# Varying a helical minibinder against a Devosia response regulator

The target is a response regulator from an unclassified Devosia, possibly a single domain of the protein.

Target sequence: MMIPENCGVLVVEDEPLVALMIEDMLRDMGGAQIHVAHDQDSARASLEQHAPRLAVMDFNLGQNDSMSLVDACRGRGIAVIIASGYSADDLPLEVRTLPLLPKPFSFEQMSDAIAAALFGSGSA

Starting binder sequence: PRRRARRFRRQLERLVRQFQLLQAFIAYKIRRFLRRLADSGRFGGFSGSDRDEFRELISLIDRYFRLFRRDLRDFLRDIFQ

This is the structural model for those sequences.
């Protein structure tokens, strides 16, 4: 199991179909504590209520980007994966060091991003 | 009209990306099922539990296609209003 049983995961995605597919992939990888948020307000509430260790977030939530939410996660020591339909060159420099998950992505790409987020950054 | 066309293009691009992700996801689920079957060492046929797992896989695929069709219908409805 790639994801530890006690590793809470927050999925931030405004498109319900995409959120369901991501949640299903995470459950296949051993995720047992998965919370889904479809906007920034519910995502922030979930950070306070559930204290996840990992966040998989779409950088573009409707009309706004996720930069303030990324900052909130990093301030809490939460590992962040950025999912985006845009190339890395189109993302702010501040998030380019984070594991990037280009849409469309495969299971293998999700698995690699999770490994980088949990084991590459968590020991620093 | 230029703002409407740009919004239409962006929405269409999002739908295409959703479908590409759905395609990759379905391929993943099918490969996973076949790999589990191969790893079990069963030769010559499916067990009853294998048949149930396959039926659940088909049901999952059908559910996700229904959700995609709904998104596509909503998009088309927005265009023709």
């Amino acid at each position: 199991m790639m994801i530890p049983e006690n590793c809470g995961v927050l999925v931030v995605e405004d498109e319900p179909l995409v959120a369901l597919m991501i949640e299903d992939m995470l459950r296949d990888m051993g995720g047992a504590q998965i919370h889904v948020a479809h906007d920034q307000d519910s995502a922030r509430a979930s950070l306070e209520q559930h204290a996840p260790r990992l966040a998989v977030m779409d950088f573009n939530l409707g009309q706004n980007d996720s930069m303030s939410l990324v900052d909130a996660c990093r301030g809490r020591g939460i590992a962040v994966i950025i999912a985006s339909g845009y190339s890395a060159d189109d993302l702010p420099l501040e998030v380019r060091t984070l594991p990037l998950l280009p849409k469309p992505f495969s299971f293998e790409q999700m698995s690699d991003a999770i490994a980088a987020a949990l084991f590459g950054s968590g020991s620093a | 009209p230029r703002r409407r066309a740009r919004r239409f293009r962006r929405q269409l691009e999002r739908l295409v990306r959703q479908f590409q992700l759905l395609q990759a996801f379905i391929a993943y689920k099918i490969r996973r099922f076949l790999r589990r079957l191969a790893d079990s060492g069963r030769f010559g046929g499916f067990s009853g539990s294998d048949r149930d797992e396959f039926r659940e896989l088909i049901s999952l695929i059908d559910r996700y296609f229904r959700l995609f069709r709904r998104d596509l219908r909503d998009f088309l409805r927005d265009i023709f209003q």

All structures and all changes in binding described here come from computation, not from measurement.

## The binder's second helix and the target's D28

The first variant carries R73->A in the binder's second helix, where the arginine has no lasting contact with the target. Predicted binding is essentially unchanged. The alanine makes no contact either, and although binder Y28 rests less against target D28, this seems to cost little. The starting design remains the template, the best design to date and the one on which each variant is built.

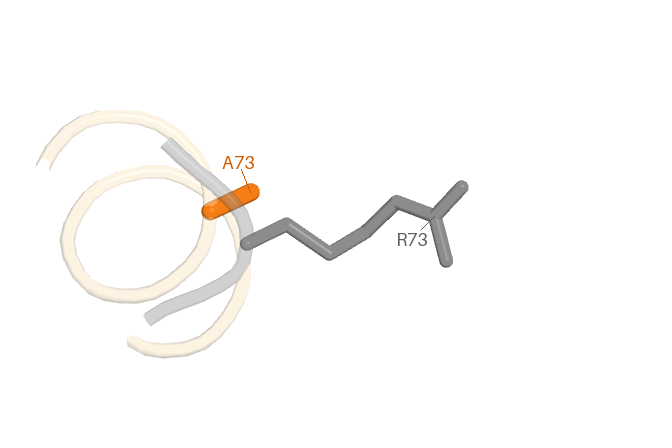
R73->A, with no target residue near enough to draw; close-ups show the old side chain in gray, the new one in orange and target residues in blue. These views use one predicted model apiece and draw its polar contacts as dashes; the text goes by what most predictions agree on, which may be fewer bonds.

Next comes Y28->W/L67->W. Binder Y28, in the first helix, hydrogen-bonds to target D28 and lies against D28 and F107, while binder L67, in the second, touches target L17. The pair is predicted to impair binding severely. The binder can no longer be placed reliably, so there are no new contacts to read. Tryptophan lacks the tyrosine hydroxyl and adds bulk at both sites, but either change could be responsible.

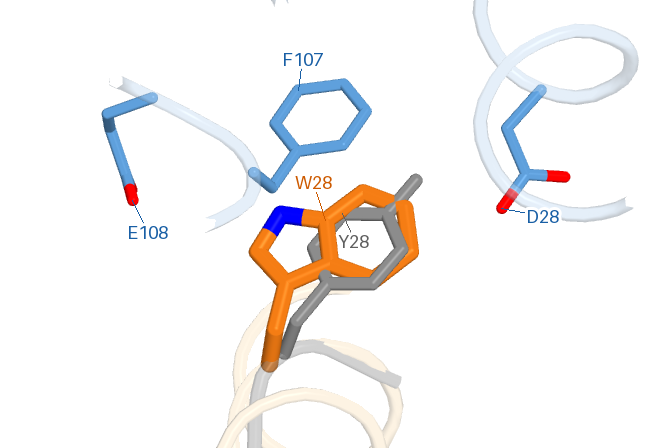
Y28->W beside target D28, F107 and E108.

In R32->V/F68->Y, the binder's arginine starts out salt-bridged to target D28 and its phenylalanine rests on target L17. The modelled interaction gets weaker. Y68 still meets L17, whereas V32 does not reach the target. The lost charge pair is the likelier cause, though burying a new hydroxyl beside a leucine could also cost something.

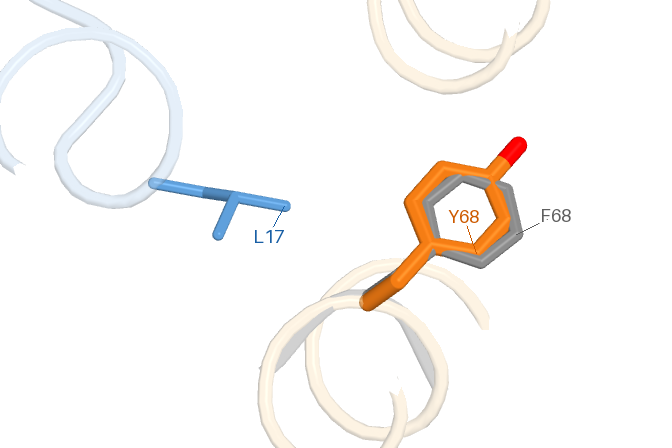
F68->Y beside target L17.

## The nonpolar surface from target L17 to P104

The single change L67->M replaces a binder leucine whose only partner is target L17. It is predicted to boost binding. The methionine spreads across target P16, L17 and L20, while neighboring binder F68 loses its contact with L17. A longer, unbranched side chain probably follows this nonpolar patch more closely than leucine can. This variant becomes the template.

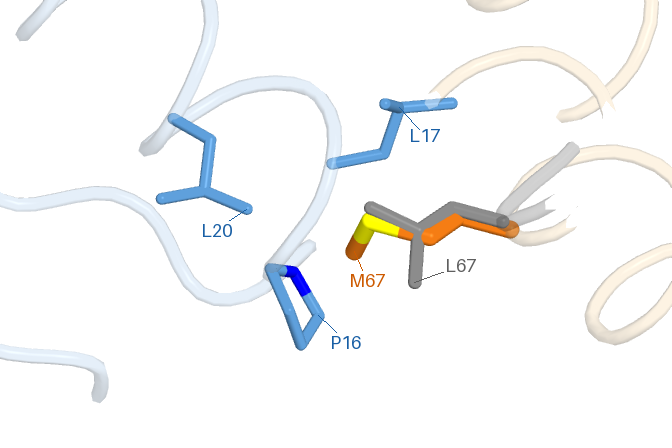
L67->M with target P16, L17 and L20.

R17->Y/R32->N removes two arginines from the binder's first helix, one lying along target G85 and K103, the other paired with target D28. This variant is expected to be a much weaker binder. Y17 touches K103 and P104 but not G85, and N32 has no partner. Binder Y28 also eases away from D28, and binder D71 comes near target E15, a meeting of negative charges. Losing the salt bridge at position 32 is again a plausible cause, but the tyrosine's share cannot be separated.

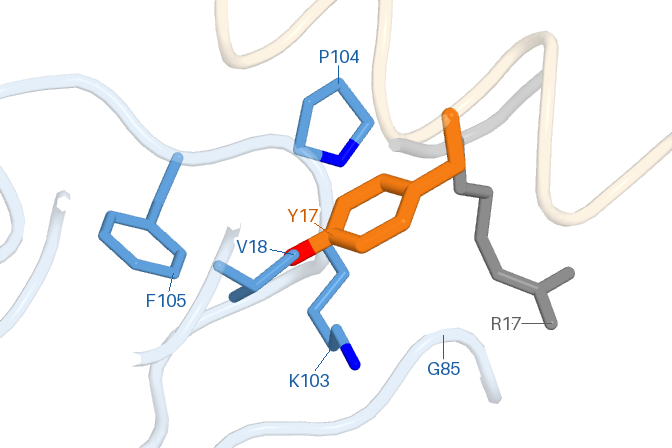
R17->Y with target V18, G85, K103, P104 and F105.

The same asparagine appears in L22->F/R32->N. In the template, binder L22 touches target M21 and R32 pairs with target D28. The combination is predicted to destabilize the complex greatly, and no dependable binding arrangement emerges. A phenyl ring may crowd M21, but since the arginine is gone as well, this says little about position 22 alone.

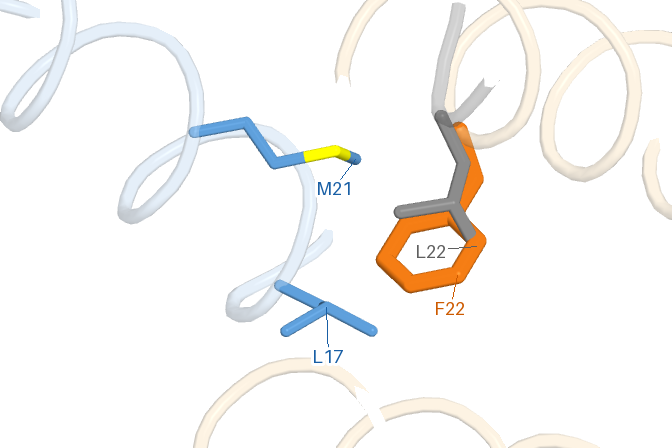
L22->F near target L17 and M21.

L21->F/M67->F puts an aromatic ring on each helix. Binder L21 sits against target V18, M21 and F105, and binder M67 covers target P16, L17 and L20. The modelled interaction gets far weaker. F21 keeps the leucine's partners and adds P104, while F67 lets go of P16. Elsewhere, binder R17, Q20 and Y28 lose their packing against target G85, P104 and D28, respectively. The rigid rings may hold the helices slightly off the surface, so that touching an extra residue locally does not mean a better fit overall.

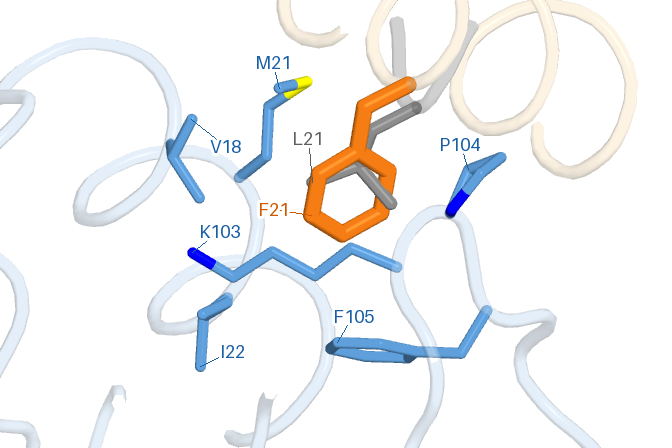
L21->F among target V18, M21, I22, K103, P104 and F105.

## The acidic residues D24, D28 and E15 of the target

In K29->E/L60->M, the binder's lysine forms salt bridges with target D24 and D28, and its leucine only grazes D24. The changes are predicted to diminish binding sharply. The binder's position becomes too uncertain for contacts to be assigned. The charge reversal is the natural suspect, because it would set a carboxylate against the target's aspartates, although it is not tested apart from M60.

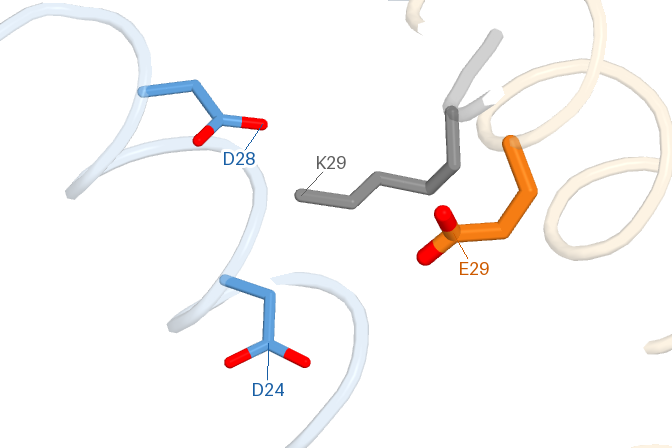
K29->E near target D24 and D28.

F25->H/Y64->M exchanges two of the binder's aromatic residues. F25 lies on target M21, D24 and M25, and Y64 on target L17, L20 and M21. Together the changes are predicted to stabilize the complex. H25 keeps the phenylalanine's partners and adds a hydrogen bond to D24, while M64 touches L17 and M21 and leaves target L20 to binder L60. Binder K29 now rests against D24, and R32 hydrogen-bonds to the backbone of target D28. In exchange, binder R17, Q20 and L21 lose contact with target G85, P104 and F105.

Histidine plausibly suits a site where methionines border an aspartate, since its ring can both pack and donate a hydrogen bond. The slimmer M64 may also let the helices settle closer. Either or both could account for the gain, and both enter the template.

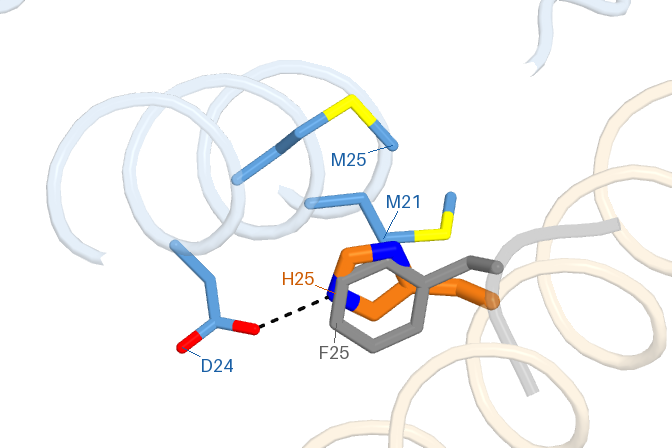
F25->H with target M21, D24 and M25.

The next variant is R14->K/Y28->G. Binder R14 forms a salt bridge with target E15, and binder Y28 touches target M25, D28 and F107 while hydrogen-bonding to D28. The pair is predicted to impair binding. K14 preserves the salt bridge, but G28 offers the target nothing. Binder R32 shifts toward F107 and loses its packing and backbone hydrogen bond at D28, while binder L22 and L60 pick up target M21 and D24. The missing tyrosine probably matters most, and glycine also tends to loosen a helix.

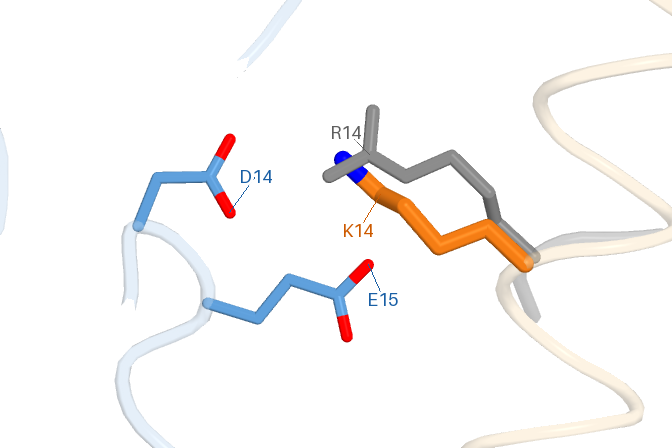
R14->K beside target D14 and E15.

## The first helix, facing target V18 and P104

R10->F changes a residue early in the binder's first helix that has no regular partner on the target. The modelled interaction is about as strong as before. Although target Y86 is in the vicinity, the phenylalanine forms no persistent contact, and the change is not kept.

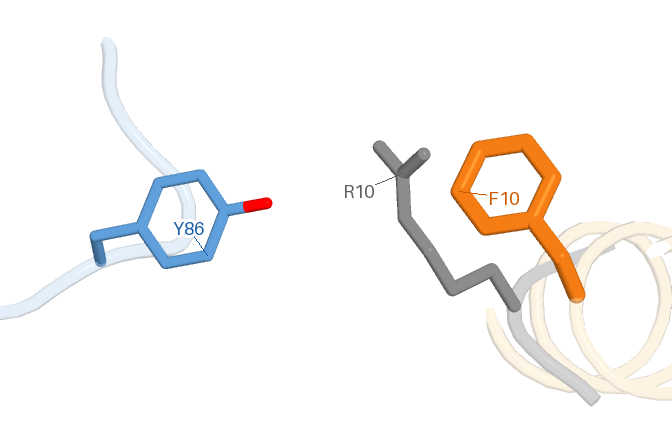
R10->F with target Y86.

Q18->T/L21->M alters neighboring turns of the same helix. Binder Q18 leans on target E15, and binder L21 touches target V18, M21 and P104. This variant is expected to be a stronger binder. T18 hydrogen-bonds to E15 and meets target L17 and V18, while the new methionine keeps the leucine's partners and reaches F105. Binder R17 now lies along target G85, K103 and P104, though binder Y28 leaves target M25 and R32 loses its backbone hydrogen bond.

Threonine offers a hydroxyl to the acid and a methyl group to the nonpolar residues beside it. Methionine reaches the same target residues as the earlier phenylalanine at position 21, so any advantage may lie in its flexibility. The two changes are not separated, and they pass into the template together.

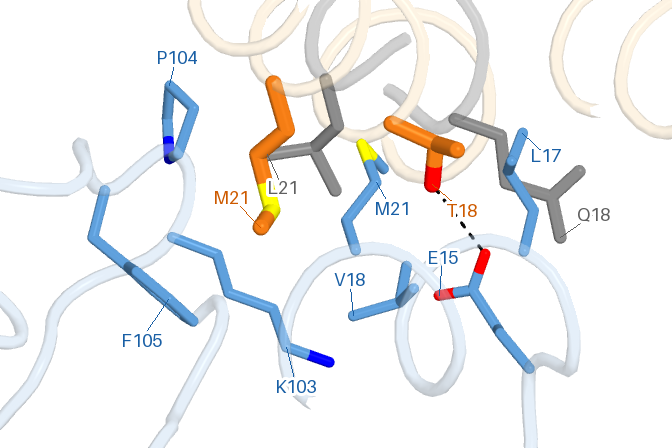
Q18->T/L21->M with target E15, L17, V18, M21, K103, P104 and F105.

With F8->L/A24->I, neither original binder residue has a sustained contact with the target. The changes are predicted to leave binding much as it was. L8 stays clear of the target and I24 reaches target S106, while binder R17 slips off P104 and T18 off V18. The new contact may be too marginal to matter, or may be offset by those losses.

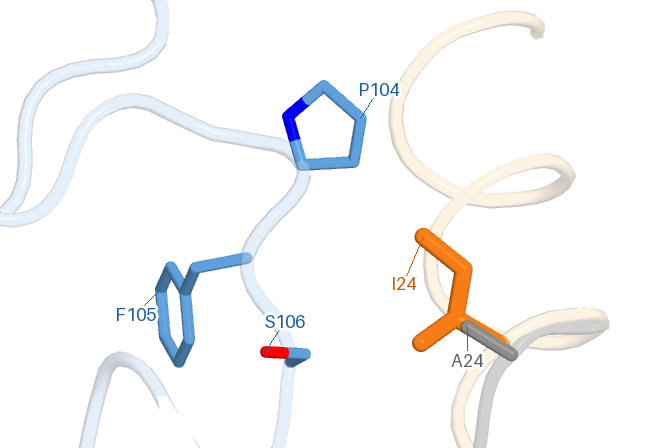
A24->I near target P104, F105 and S106.

## The second helix, the loop and the site at target K103

I58->R/D78->E changes two residues in the binder's second helix, neither of which engages the target. The predicted stability of the complex hardly moves. The new side chains also make no contact, so the added positive charge apparently finds no acid to pair with.

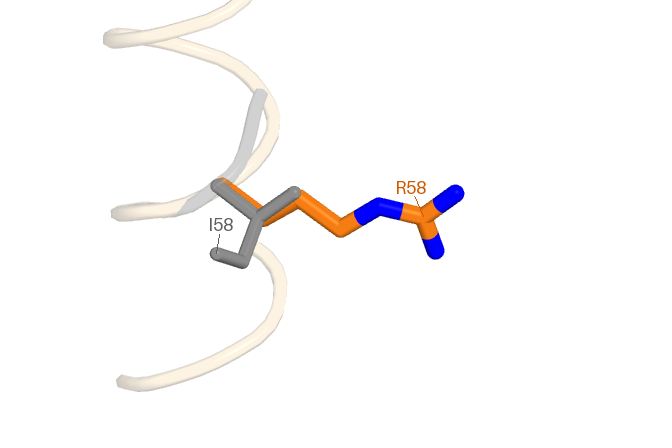
I58->R, with no target residue within drawing distance.

R17->T/A24->I shortens the binder arginine that runs along target G85, K103 and P104, and again enlarges the alanine that falls short of the target. This variant is expected to bind about as well as the template. T17 keeps K103 and P104 but not G85, I24 again touches S106, and binder M21 gains K103. The long arginine seems dispensable here, which fits its having no salt bridge.

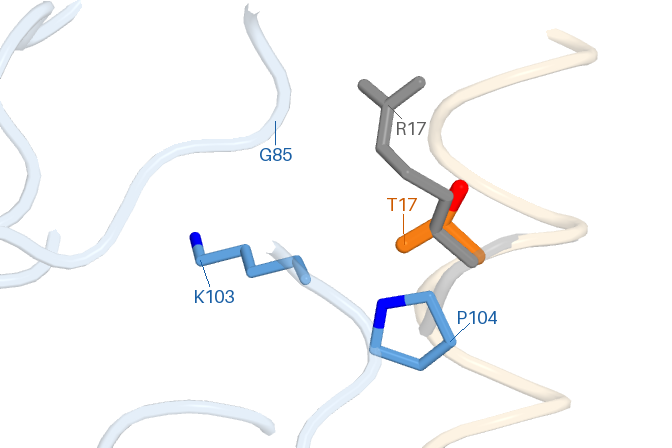
R17->T with target G85, K103 and P104.

S49->A/F65->I involves two second-helix residues of the binder with no stable target partners. No appreciable change in binding is predicted. Neither replacement touches the target, and binder L60 loses its contact with target L20, which suggests that this contact contributes little.

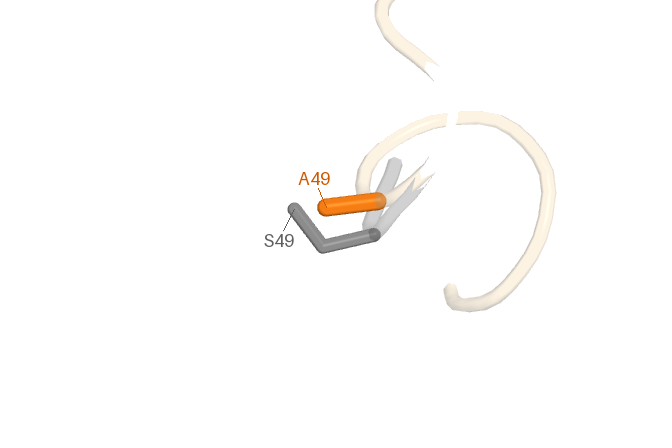
S49->A, with no target residue close enough to show.

In R17->T/F46->M, the binder arginine on target G85, K103 and P104 is changed along with a loop phenylalanine that lies off the interface. The modelled interaction stays at about the same strength. T17 again holds K103 and P104, binder M21 again picks up K103, and M46 touches nothing on the target. Threonine thus appears tolerated at position 17 in both pairings, with no evident benefit, and the template keeps its arginine.

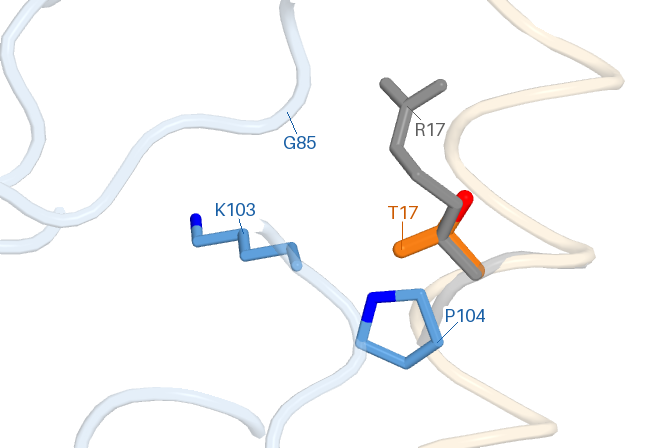
R17->T beside target G85, K103 and P104.

## What this target wants from a binder

The best design overall carries Q18->T/L21->M/F25->H/Y64->M/L67->M. It is predicted to bind far better than the starting design, and its interface is modelled with confidence.

Final binder sequence: PRRRARRFRRQLERLVRTFQMLQAHIAYKIRRFLRRLADSGRFGGFSGSDRDEFRELISLIDRMFRMFRRDLRDFLRDIFQ

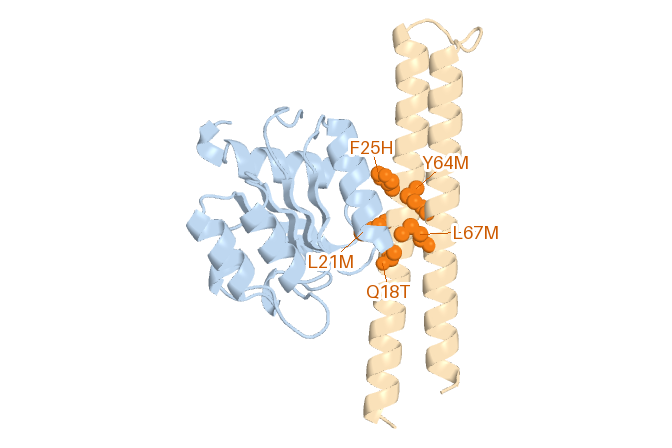
The whole final complex, with the target in pale blue, the binder in pale orange and the side chains that differ from the start as orange spheres.

Over the target's nonpolar center, the predictions favor flexible hydrophobic side chains. Binder M21 spans target V18, M21, P104 and F105, with binder L22 alongside. From the second helix, M64 and M67 cover target P16, L17 and M21, and F68 adds to the cover on L17. Only the methionine at 67 shows its predicted benefit in isolation.

Where that surface meets the target's acids, the predictions favor side chains that can both pack and hydrogen-bond: threonine at binder position 18 for E15, histidine at 25 for D24 and tyrosine at 28 for D28. They also favor positive charge at the rim, with binder R14 facing target D14 and E15, K29 facing D24 and D28, and R32 facing D28.

The changes to avoid, each seen only in a pair predicted to weaken binding, are larger rings at binder positions 21, 22 and 67, replacement of Y28, an acid at 29 and loss of the arginine at 32. Position 17 accepts arginine or threonine, while changes away from the interface make little predicted difference.